# Designing a minibinder for a replication terminator protein

The site on this replication terminator protein poses a mixed chemical problem. A target strand, running from K64 to K70, offers backbone groups for hydrogen bonding. Beside it lies a helix on which hydrophobic L22 sits among charged K21, E25, E26 and K29. A binder has to satisfy the strand while accommodating both oily and charged neighbors.

Target sequence: MKMEAKYTRSILDINNGSIVKLIDEELKKVMVNMFDEGTDDKARTLTVKLTFIPKNDKKEMSVKPVITSKLSPKKSEEIHLFNQVQYDKDTGEVTGFRLQEFTGVVAGQLDLSGDVAEPTQPVCIEIKPKEK

Starting binder, 87 residues: SEVEVTRFEDSDGIYHIEISVDGVIVDSGAFYDEDDALDTALELLAEMIDEEEDPENKELLRELADEFLEEIRQGKKRIKAKVRINN

A model of the two together, with the target as the first chain:
């Protein structure tokens, strides 16, 4: 016997929307993580898994929903530095590093008081050279 | 880094799994079935252990999984287990 009217319903609509309720609970977690200023900008993923289990000689079935989310961690703090490697003229071995802040101040630029602005002092790290 | 795994049931009867790193949830799940929640938590921890490159941190994460299982065995309603790993 063929039915004359089509009757369609999304699997997501069954059981008074209980699957959608789980999805929405995980969506809240995605949104909280996404708009947390301390997390990075990588994609977040929400996964819906529906498992269909046949019952009663395949005349019935059950559906088990599992909803998971992959969220983003805290972003790392980054401090931008220029590094100049220092070398021993005689041996060519590394003797240190000179780290300069990335301040945006151009040498000779005037500051808010009208004085010539200077770059910040570098951080200098010395490494003991090999003895001859 | 502090890694924490939490399991709890909310007022609607939904079980939640949350794994956080330094207070930020990085993996989570929602379930009607308590056994699905347990299975998922163990799968997520296993993935984290597999992806970890430092053998000492791998062992610490295995200890976390063992603590989580022990708390489930004790029948606690809200489970929190945590470990500090090396960066």
């Amino acid at each position: 016997m063929k039915m004359e009217a089509k009757y369609t319903r999304s699997i997501l609509d069954i059981n008074n929307g209980s699957i959608v309720k789980l999805i929405d609970e995980e969506l809240k977690k995605v949104m909280v993580n996404m708009f947390d200023e301390g997390t990075d900008d990588k994609a977040r993923t929400l996964t819906v898994k529906l498992t269909f289990i046949p019952k009663n000689d395949k005349k019935e079935m059950s559906v088990k929903p599992v909803i998971t989310s992959k969220l983003s961690p805290k972003k790392s703090e980054e401090i931008h530095l220029f590094n100049q490697v220092q070398y021993d003229k005689d041996t060519g071995e590394v003797t240190g590093f000179r780290l300069q802040e990335f301040t945006g101040v151009v040498a000779g630029q005037l500051d808010l008081s009208g004085d010539v602005a200077e770059p910040t002092q570098p951080v200098c790290i010395e490494i003991k050279p090999k003895e001859k | 880094s502090e890694v924490e795994v939490t399991r709890f049931e909310d007022s609607d009867g939904i079980y939640h799994i949350e794994i956080s790193v330094d207070g930020v949830i990085v993996d989570s799940g929602a379930f009607y079935d308590e056994d699905d929640a347990l299975d998922t938590a163990l799968e997520l921890l296993a993935e984290m252990i597999d992806e970890e490159e430092d053998p000492e941190n791998k062992e610490l994460l295995r200890e976390l999984a063992d603590e989580f299982l022990e708390e489930i065995r004790q029948g606690k309603k809200r489970i929190k287990a945590k470990v500090r790993i090396n960066n």

All structures and binding outcomes here come from computation, and none has been measured.

In the starting model, the binder's third strand pairs with the target through backbone hydrogen bonds from V26, S28 and A30 to target L71, S69 and I67, respectively. Its second strand faces the target helix. Each round edits the parent sequence, meaning the best design so far, and is judged against it.

## Round 1: D27R and E63M

Together, D27R and E63M are predicted to improve binding. Binder D27, in the third strand, forms a salt bridge with target K70. Arginine still packs against that lysine but brings a like charge close to it, while K70 switches its salt bridge from E47 to E51 in the binder's first helix. Position 63, in the second helix, has no steady target contact as either residue. These contacts do not readily explain the gain, and neither edit can be credited alone. Both are carried forward.

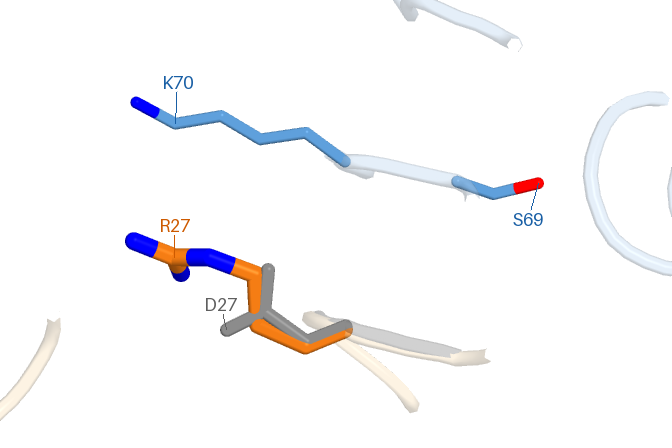
D27R beside target S69 and K70, with the old side chain in gray, the new one in orange and target residues in blue. The close-ups each come from a single predicted structure, whose polar contacts are dashed; a bond that most other predictions lack is treated as absent in the text.

## Round 2: S28G

The edit S28G is computed to be favorable. Serine in the third strand hydrogen-bonds to target E26. Glycine gives up that bond, keeps the backbone pairing with target S69 and adds a further backbone hydrogen bond to it. The backbone of binder G29 now reaches target E26, although some packing elsewhere is lost. Removing the side chain may let the strand settle closer to the target. G28 joins the parent sequence.

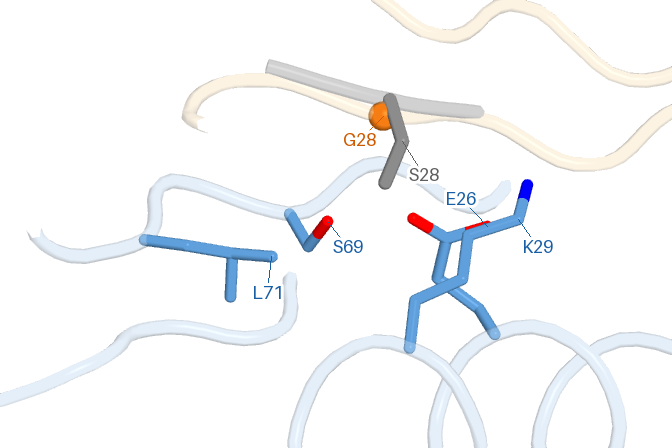
S28G with target E26, K29, S69 and L71.

## Round 3: H16Q

H16Q is predicted to impair binding severely. Histidine in the binder's second strand hydrogen-bonds to target K29 and packs against it. With glutamine, the model finds no reliable bound arrangement. An amide can also accept a hydrogen bond, so the ring's particular shape may matter. The parent sequence keeps H16.

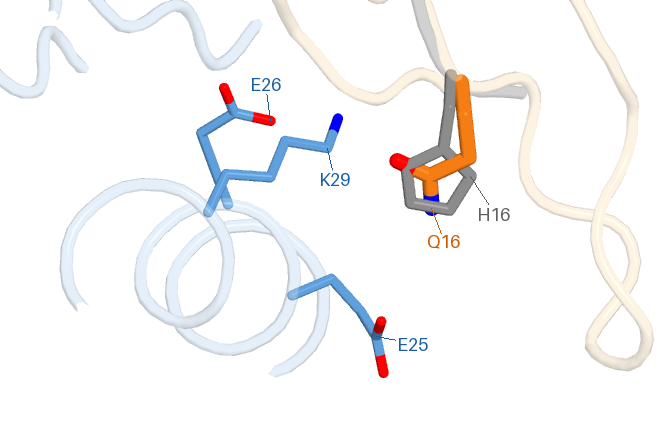
H16Q laid onto the parent's pose, with target E25, E26 and K29.

## Round 4: H16Y and G29N

Combining H16Y with G29N is computed to be highly unfavorable. In the parent, binder H16 engages target K29, and the backbone of binder G29 bonds to target E26 and K29. The variant cannot be placed with confidence. Both edits add bulk near the same stretch of target helix, so either could crowd it. Neither is kept.

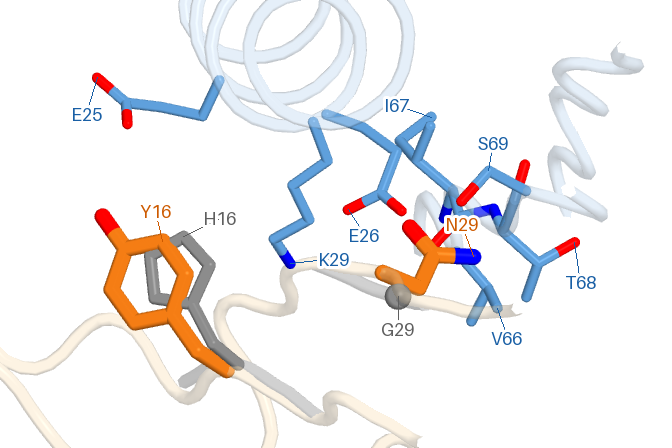
H16Y and G29N laid onto the parent's pose, with target E25, E26, K29 and V66 to S69.

## Round 5: A30E and F31M

The pair A30E and F31M is predicted to be very harmful and is discarded. In the parent's third strand, A30 makes backbone bonds to target I67 and E26, and F31 packs on target V66. No trustworthy complex emerges for the variant. Glutamate may be repelled by target E26, while flexible methionine may cover the valine less well than a ring.

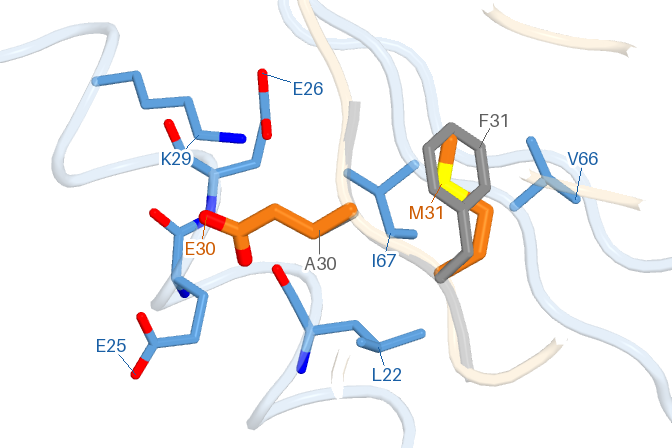
A30E and F31M laid onto the parent's pose, with target L22, E25, E26, K29, V66 and I67.

## Round 6: A30P and F31Q

A30P with F31Q is predicted to impair binding greatly. Proline packs against target L22, E26 and I67, but the backbone hydrogen bonds at position 30 disappear, consistent with proline having no amide hydrogen to donate. Glutamine only grazes target V66 and its neighbors, and binder I25 loses its contacts with target N33 and L71. Broken pairing and poorer packing may both contribute. The parent sequence stands.

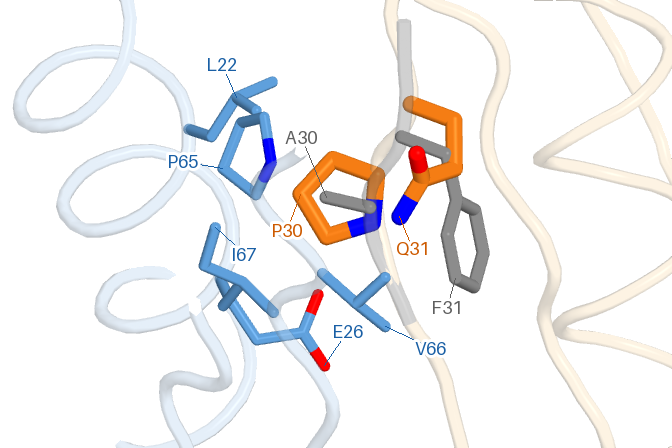
A30P and F31Q with target L22, E26, P65, V66 and I67.

## Round 7: G29F and Y32F

The edits G29F and Y32F are computed to be strongly unfavorable, leaving no credible binding pose. Phenylalanine at binder position 29 adds a large ring where the backbone approaches the target helix. At position 32, in the loop after the third strand, it removes the hydroxyl that bonds to the backbone of target S18. The two effects cannot be separated, and both edits are dropped.

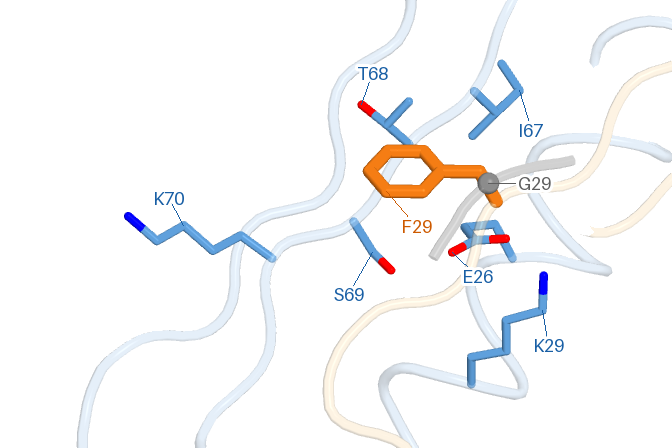
G29F laid onto the parent's pose, with target E26, K29 and I67 to K70.

## Round 8: Y32R and D36T

Y32R together with D36T is predicted to be harmful. Arginine preserves tyrosine's packing on target S18 and L22 but not its hydrogen bond. In the binder's first helix, threonine still touches target K64 but loses aspartate's salt bridge to it, along with the packing on target V66. Either polar loss could account for the result, and the parent sequence is unchanged.

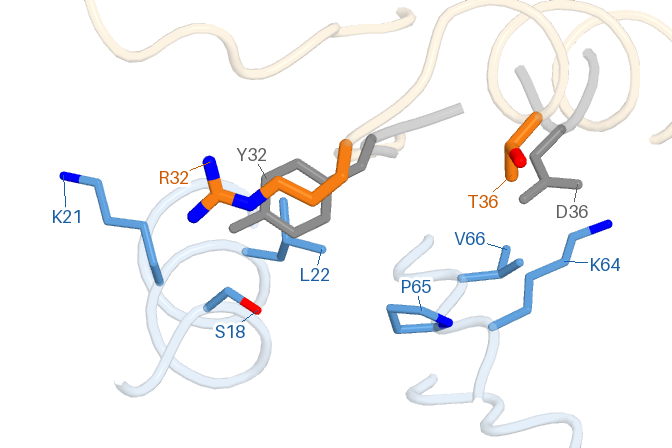
Y32R and D36T with target S18, K21, L22 and K64 to V66.

## Round 9: G28N

G28N is computed to be unfavorable. Asparagine keeps the strand pairing with target S69, hydrogen-bonds to that residue and packs on target K29, and new salt bridges appear elsewhere. However, binder I25 loses its contacts with target N33 and L71, and binder H16 stops packing on target K29. As with serine, a side chain here may keep the strand from seating well. Glycine stays.

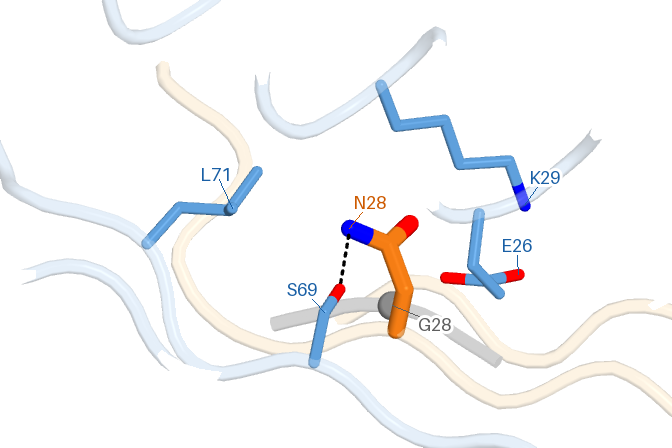
G28N with target E26, K29, S69 and L71.

## Round 10: I25K

The edit I25K is predicted to be very harmful. This third-strand position retains its backbone hydrogen bond to target N33, but lysine does not reproduce isoleucine's packing on target L71. A flexible, charged chain is plausibly a poor neighbor for leucine, and it also favors strand structure less than a branched one. I25 is retained.

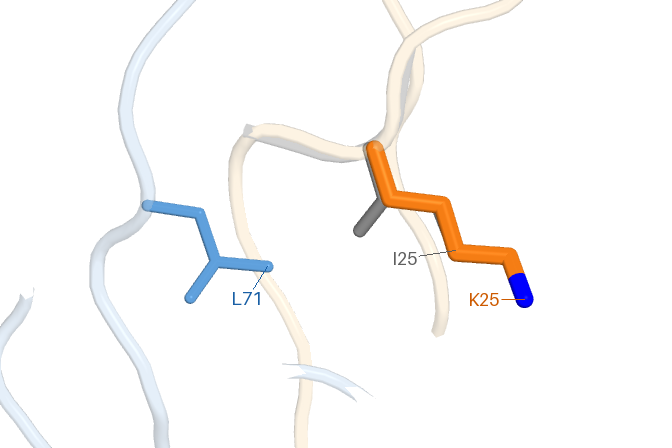
I25K beside target L71.

## Round 11: D10E and D22S

D10E and D22S are predicted to be harmless, leaving binding about the same. Binder D10, in the first strand, lies near the like charge of target E25, whereas glutamate makes no lasting contact. Loop position 22 only brushes target K74 as either aspartate or serine. Both positions appear peripheral, and with no clear gain the edits are not adopted.

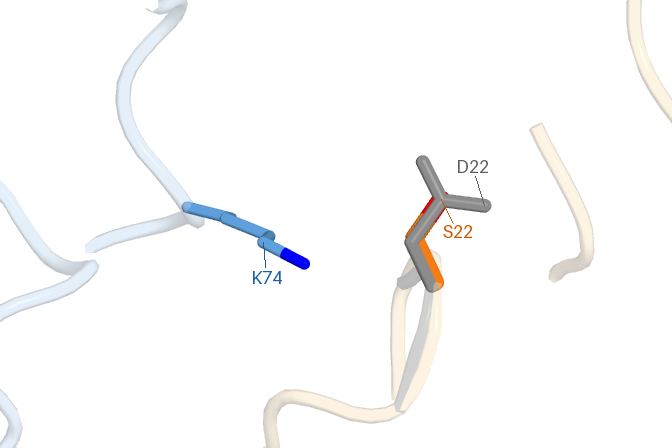
D22S beside target K74.

## Round 12: R27W and G28R

R27W paired with G28R is computed to be highly unfavorable. In the parent, R27 lies against target K70 and G28 pairs with target S69. With large replacements at both positions, the bound arrangement becomes uncertain. Crowding at position 28 would agree with the earlier rounds, though tryptophan may contribute. Neither edit is carried forward.

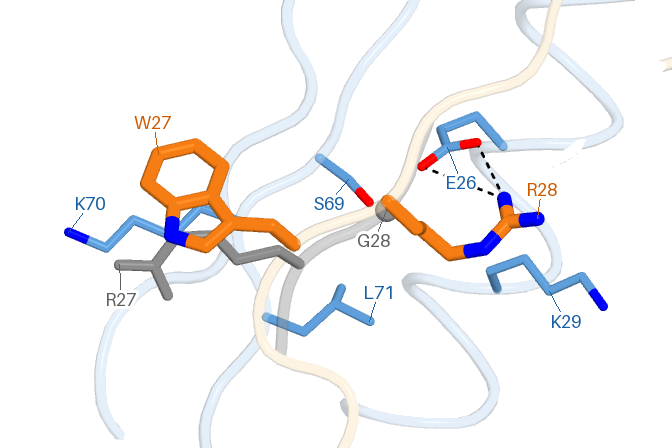
R27W and G28R with target E26, K29 and S69 to L71.

## Round 13: H16M and F31W

The combination of H16M and F31W is predicted to impair binding sharply, and no dependable pose is found. Methionine is a poor substitute for histidine as a hydrogen-bond partner of target K29, while tryptophan may be too large for phenylalanine's place on target V66. Either could be responsible, so the parent sequence keeps both original residues.

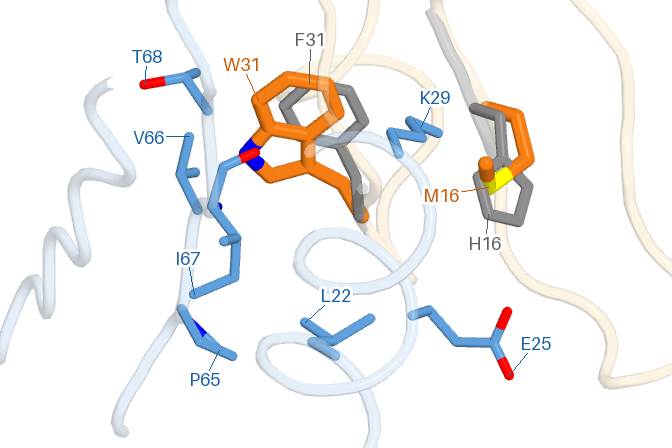
H16M and F31W laid onto the parent's pose, with target L22, E25, K29 and P65 to T68.

## Round 14: A30Y

On its own, A30Y is predicted to be very harmful. The parent's alanine bonds through its backbone to both target I67 and target E26, and the tyrosine variant yields no convincing complex. The likely reason is that a position so close to both target strand and helix has little room for a ring. A30 remains.

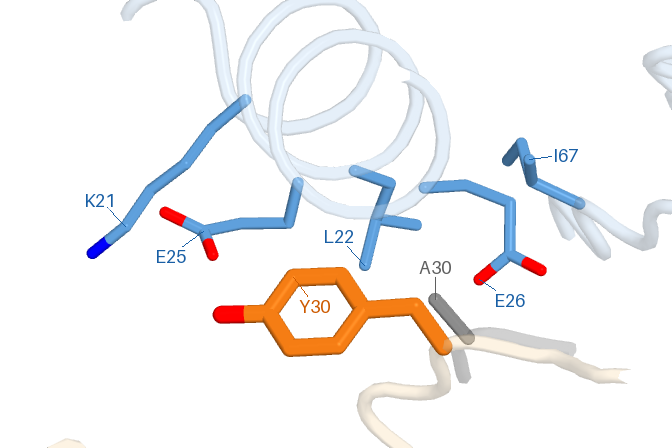
A30Y with target K21, L22, E25, E26 and I67.

## Round 15: Y32L

Y32L is computed to be unfavorable. Leucine packs on target S18 and L22 and also reaches target P65, but it cannot hydrogen-bond to the S18 backbone. Every replacement tried here lacks tyrosine's hydroxyl, and this single edit suggests that hydrophobic packing alone does not make up for it. Tyrosine is kept.

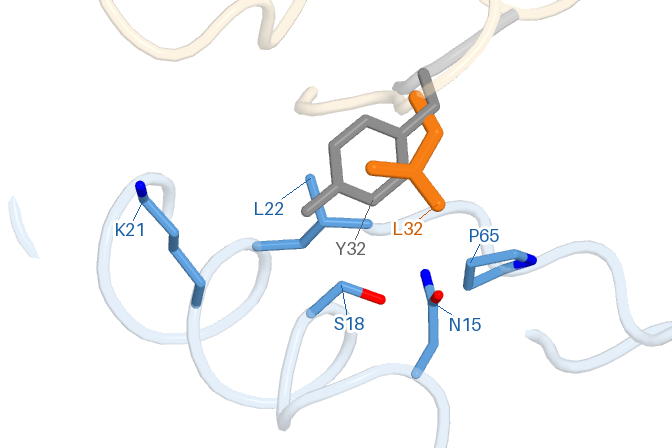
Y32L with target N15, S18, K21, L22 and P65.

## Round 16: I25F and G29R

Together, I25F and G29R are predicted to impair binding severely, and the binder's placement becomes unreliable. Phenylalanine is hydrophobic but may not fit isoleucine's space beside target L71. Arginine adds bulk and positive charge where the binder backbone bonds to target E26 and K29. The cause cannot be assigned, and both edits are set aside.

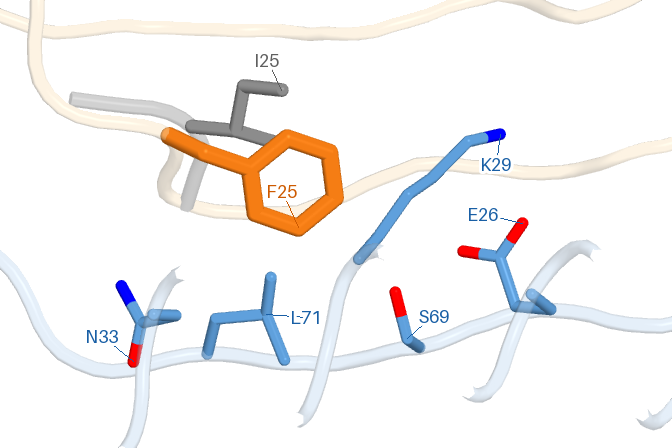
I25F laid onto the parent's pose, with target E26, K29, N33, S69 and L71.

## Round 17: D12P and I17R

D12P with I17R is predicted to be harmful. Binder D12, in a loop, packs on target K21 and forms a salt bridge with it, whereas proline makes no steady contact. Second-strand position 17 scarcely meets target K29 before or after, and binder A30 loses its bond to target E26. The missing salt bridge is a plausible cause, though arginine could also disturb the binder's fold. Neither edit is kept.

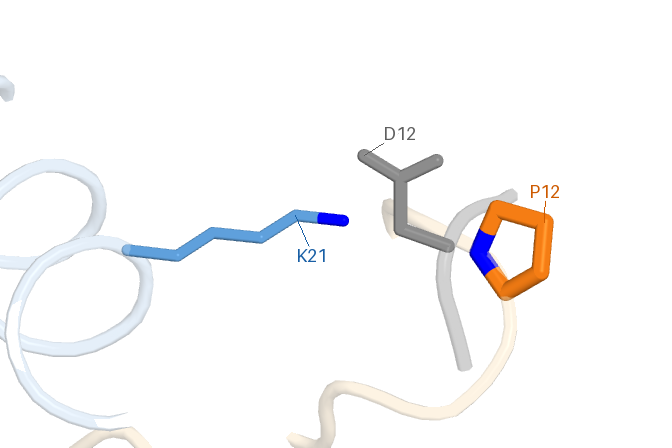
D12P beside target K21.

## Round 18: G29A

G29A is predicted to be helpful. Alanine preserves the backbone hydrogen bonds to target E26 and K29. Binder E18 gains a salt bridge with target K29, and binder D33 gains one with target K64. Meanwhile, binder H16, I25 and D36 stop packing on target K29, L71 and K64, respectively, so losing those contacts is not necessarily costly. A methyl group may steady the strand without crowding it. A29 enters the parent sequence.

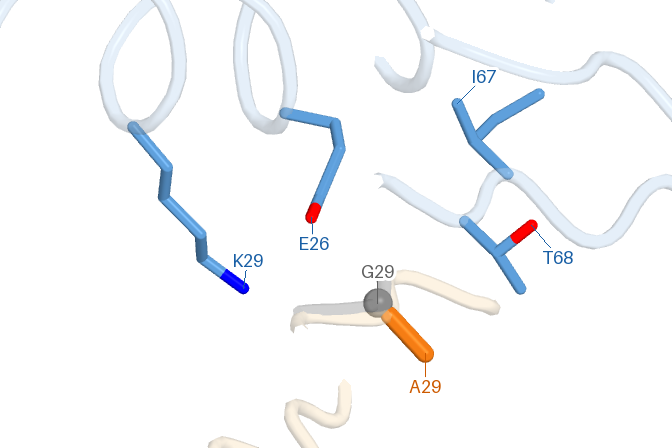
G29A with target E26, K29, I67 and T68.

## Round 19: G28L and E51N

The pair G28L and E51N is computed to be strongly unfavorable, with no well-defined complex. Leucine adds bulk where binder G28 pairs with target S69, and asparagine removes the charge behind E51's salt bridge to target K70. Both changes could contribute, and the parent sequence stays as it is.

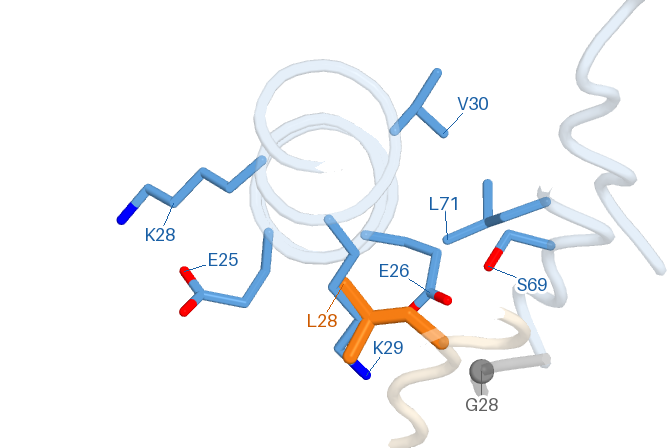
G28L laid onto the parent's pose, with target E25, E26, K28, K29, V30, S69 and L71.

## The final design

The best design comes from round 18 and carries D27R, S28G, G29A and E63M. It is predicted to bind far better than the starting design, and its interface is modelled with confidence.

Final sequence: SEVEVTRFEDSDGIYHIEISVDGVIVRGAAFYDEDDALDTALELLAEMIDEEEDPENKELLRMLADEFLEEIRQGKKRIKAKVRINN

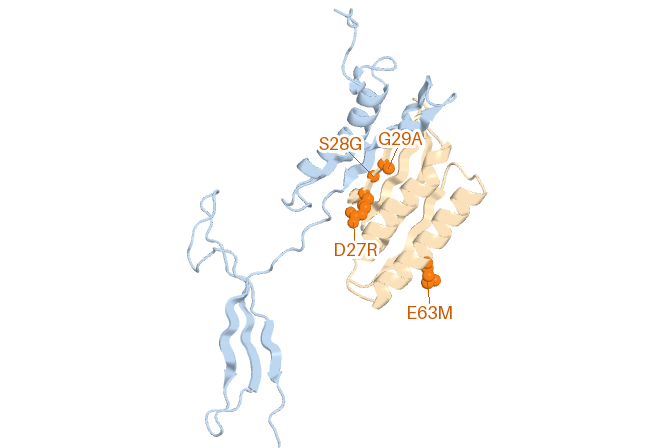
The final complex, with the target in pale blue, the binder in pale orange and side chains that differ from the start as orange spheres.

## What this target wants from a binder

The predictions favor a strand whose backbone, at binder positions 26, 28 and 30, pairs with target L71, S69 and I67. Its middle does best with very small residues: glycine at 28 and alanine at 29 and 30. Every variant with something larger in this stretch, including proline at 30, is computed to be worse, although many also carry a second edit.

Around that core, the models favor isoleucine over lysine at binder position 25, histidine at 16 for target K29, and tyrosine at 32 for target S18 and L22. Binder F31 covers target V66, though it is never edited alone.

Acidic binder residues meet the surrounding target lysines: D12 with K21, E18 with K29, D33 and D36 with K64, and E47 and E51 with K70. Their individual worth is untested, and the acid at 27 proves dispensable in round 1. Above all, the predictions favor keeping the paired strand free of bulk and proline, and leaving H16, I25 and Y32 in place.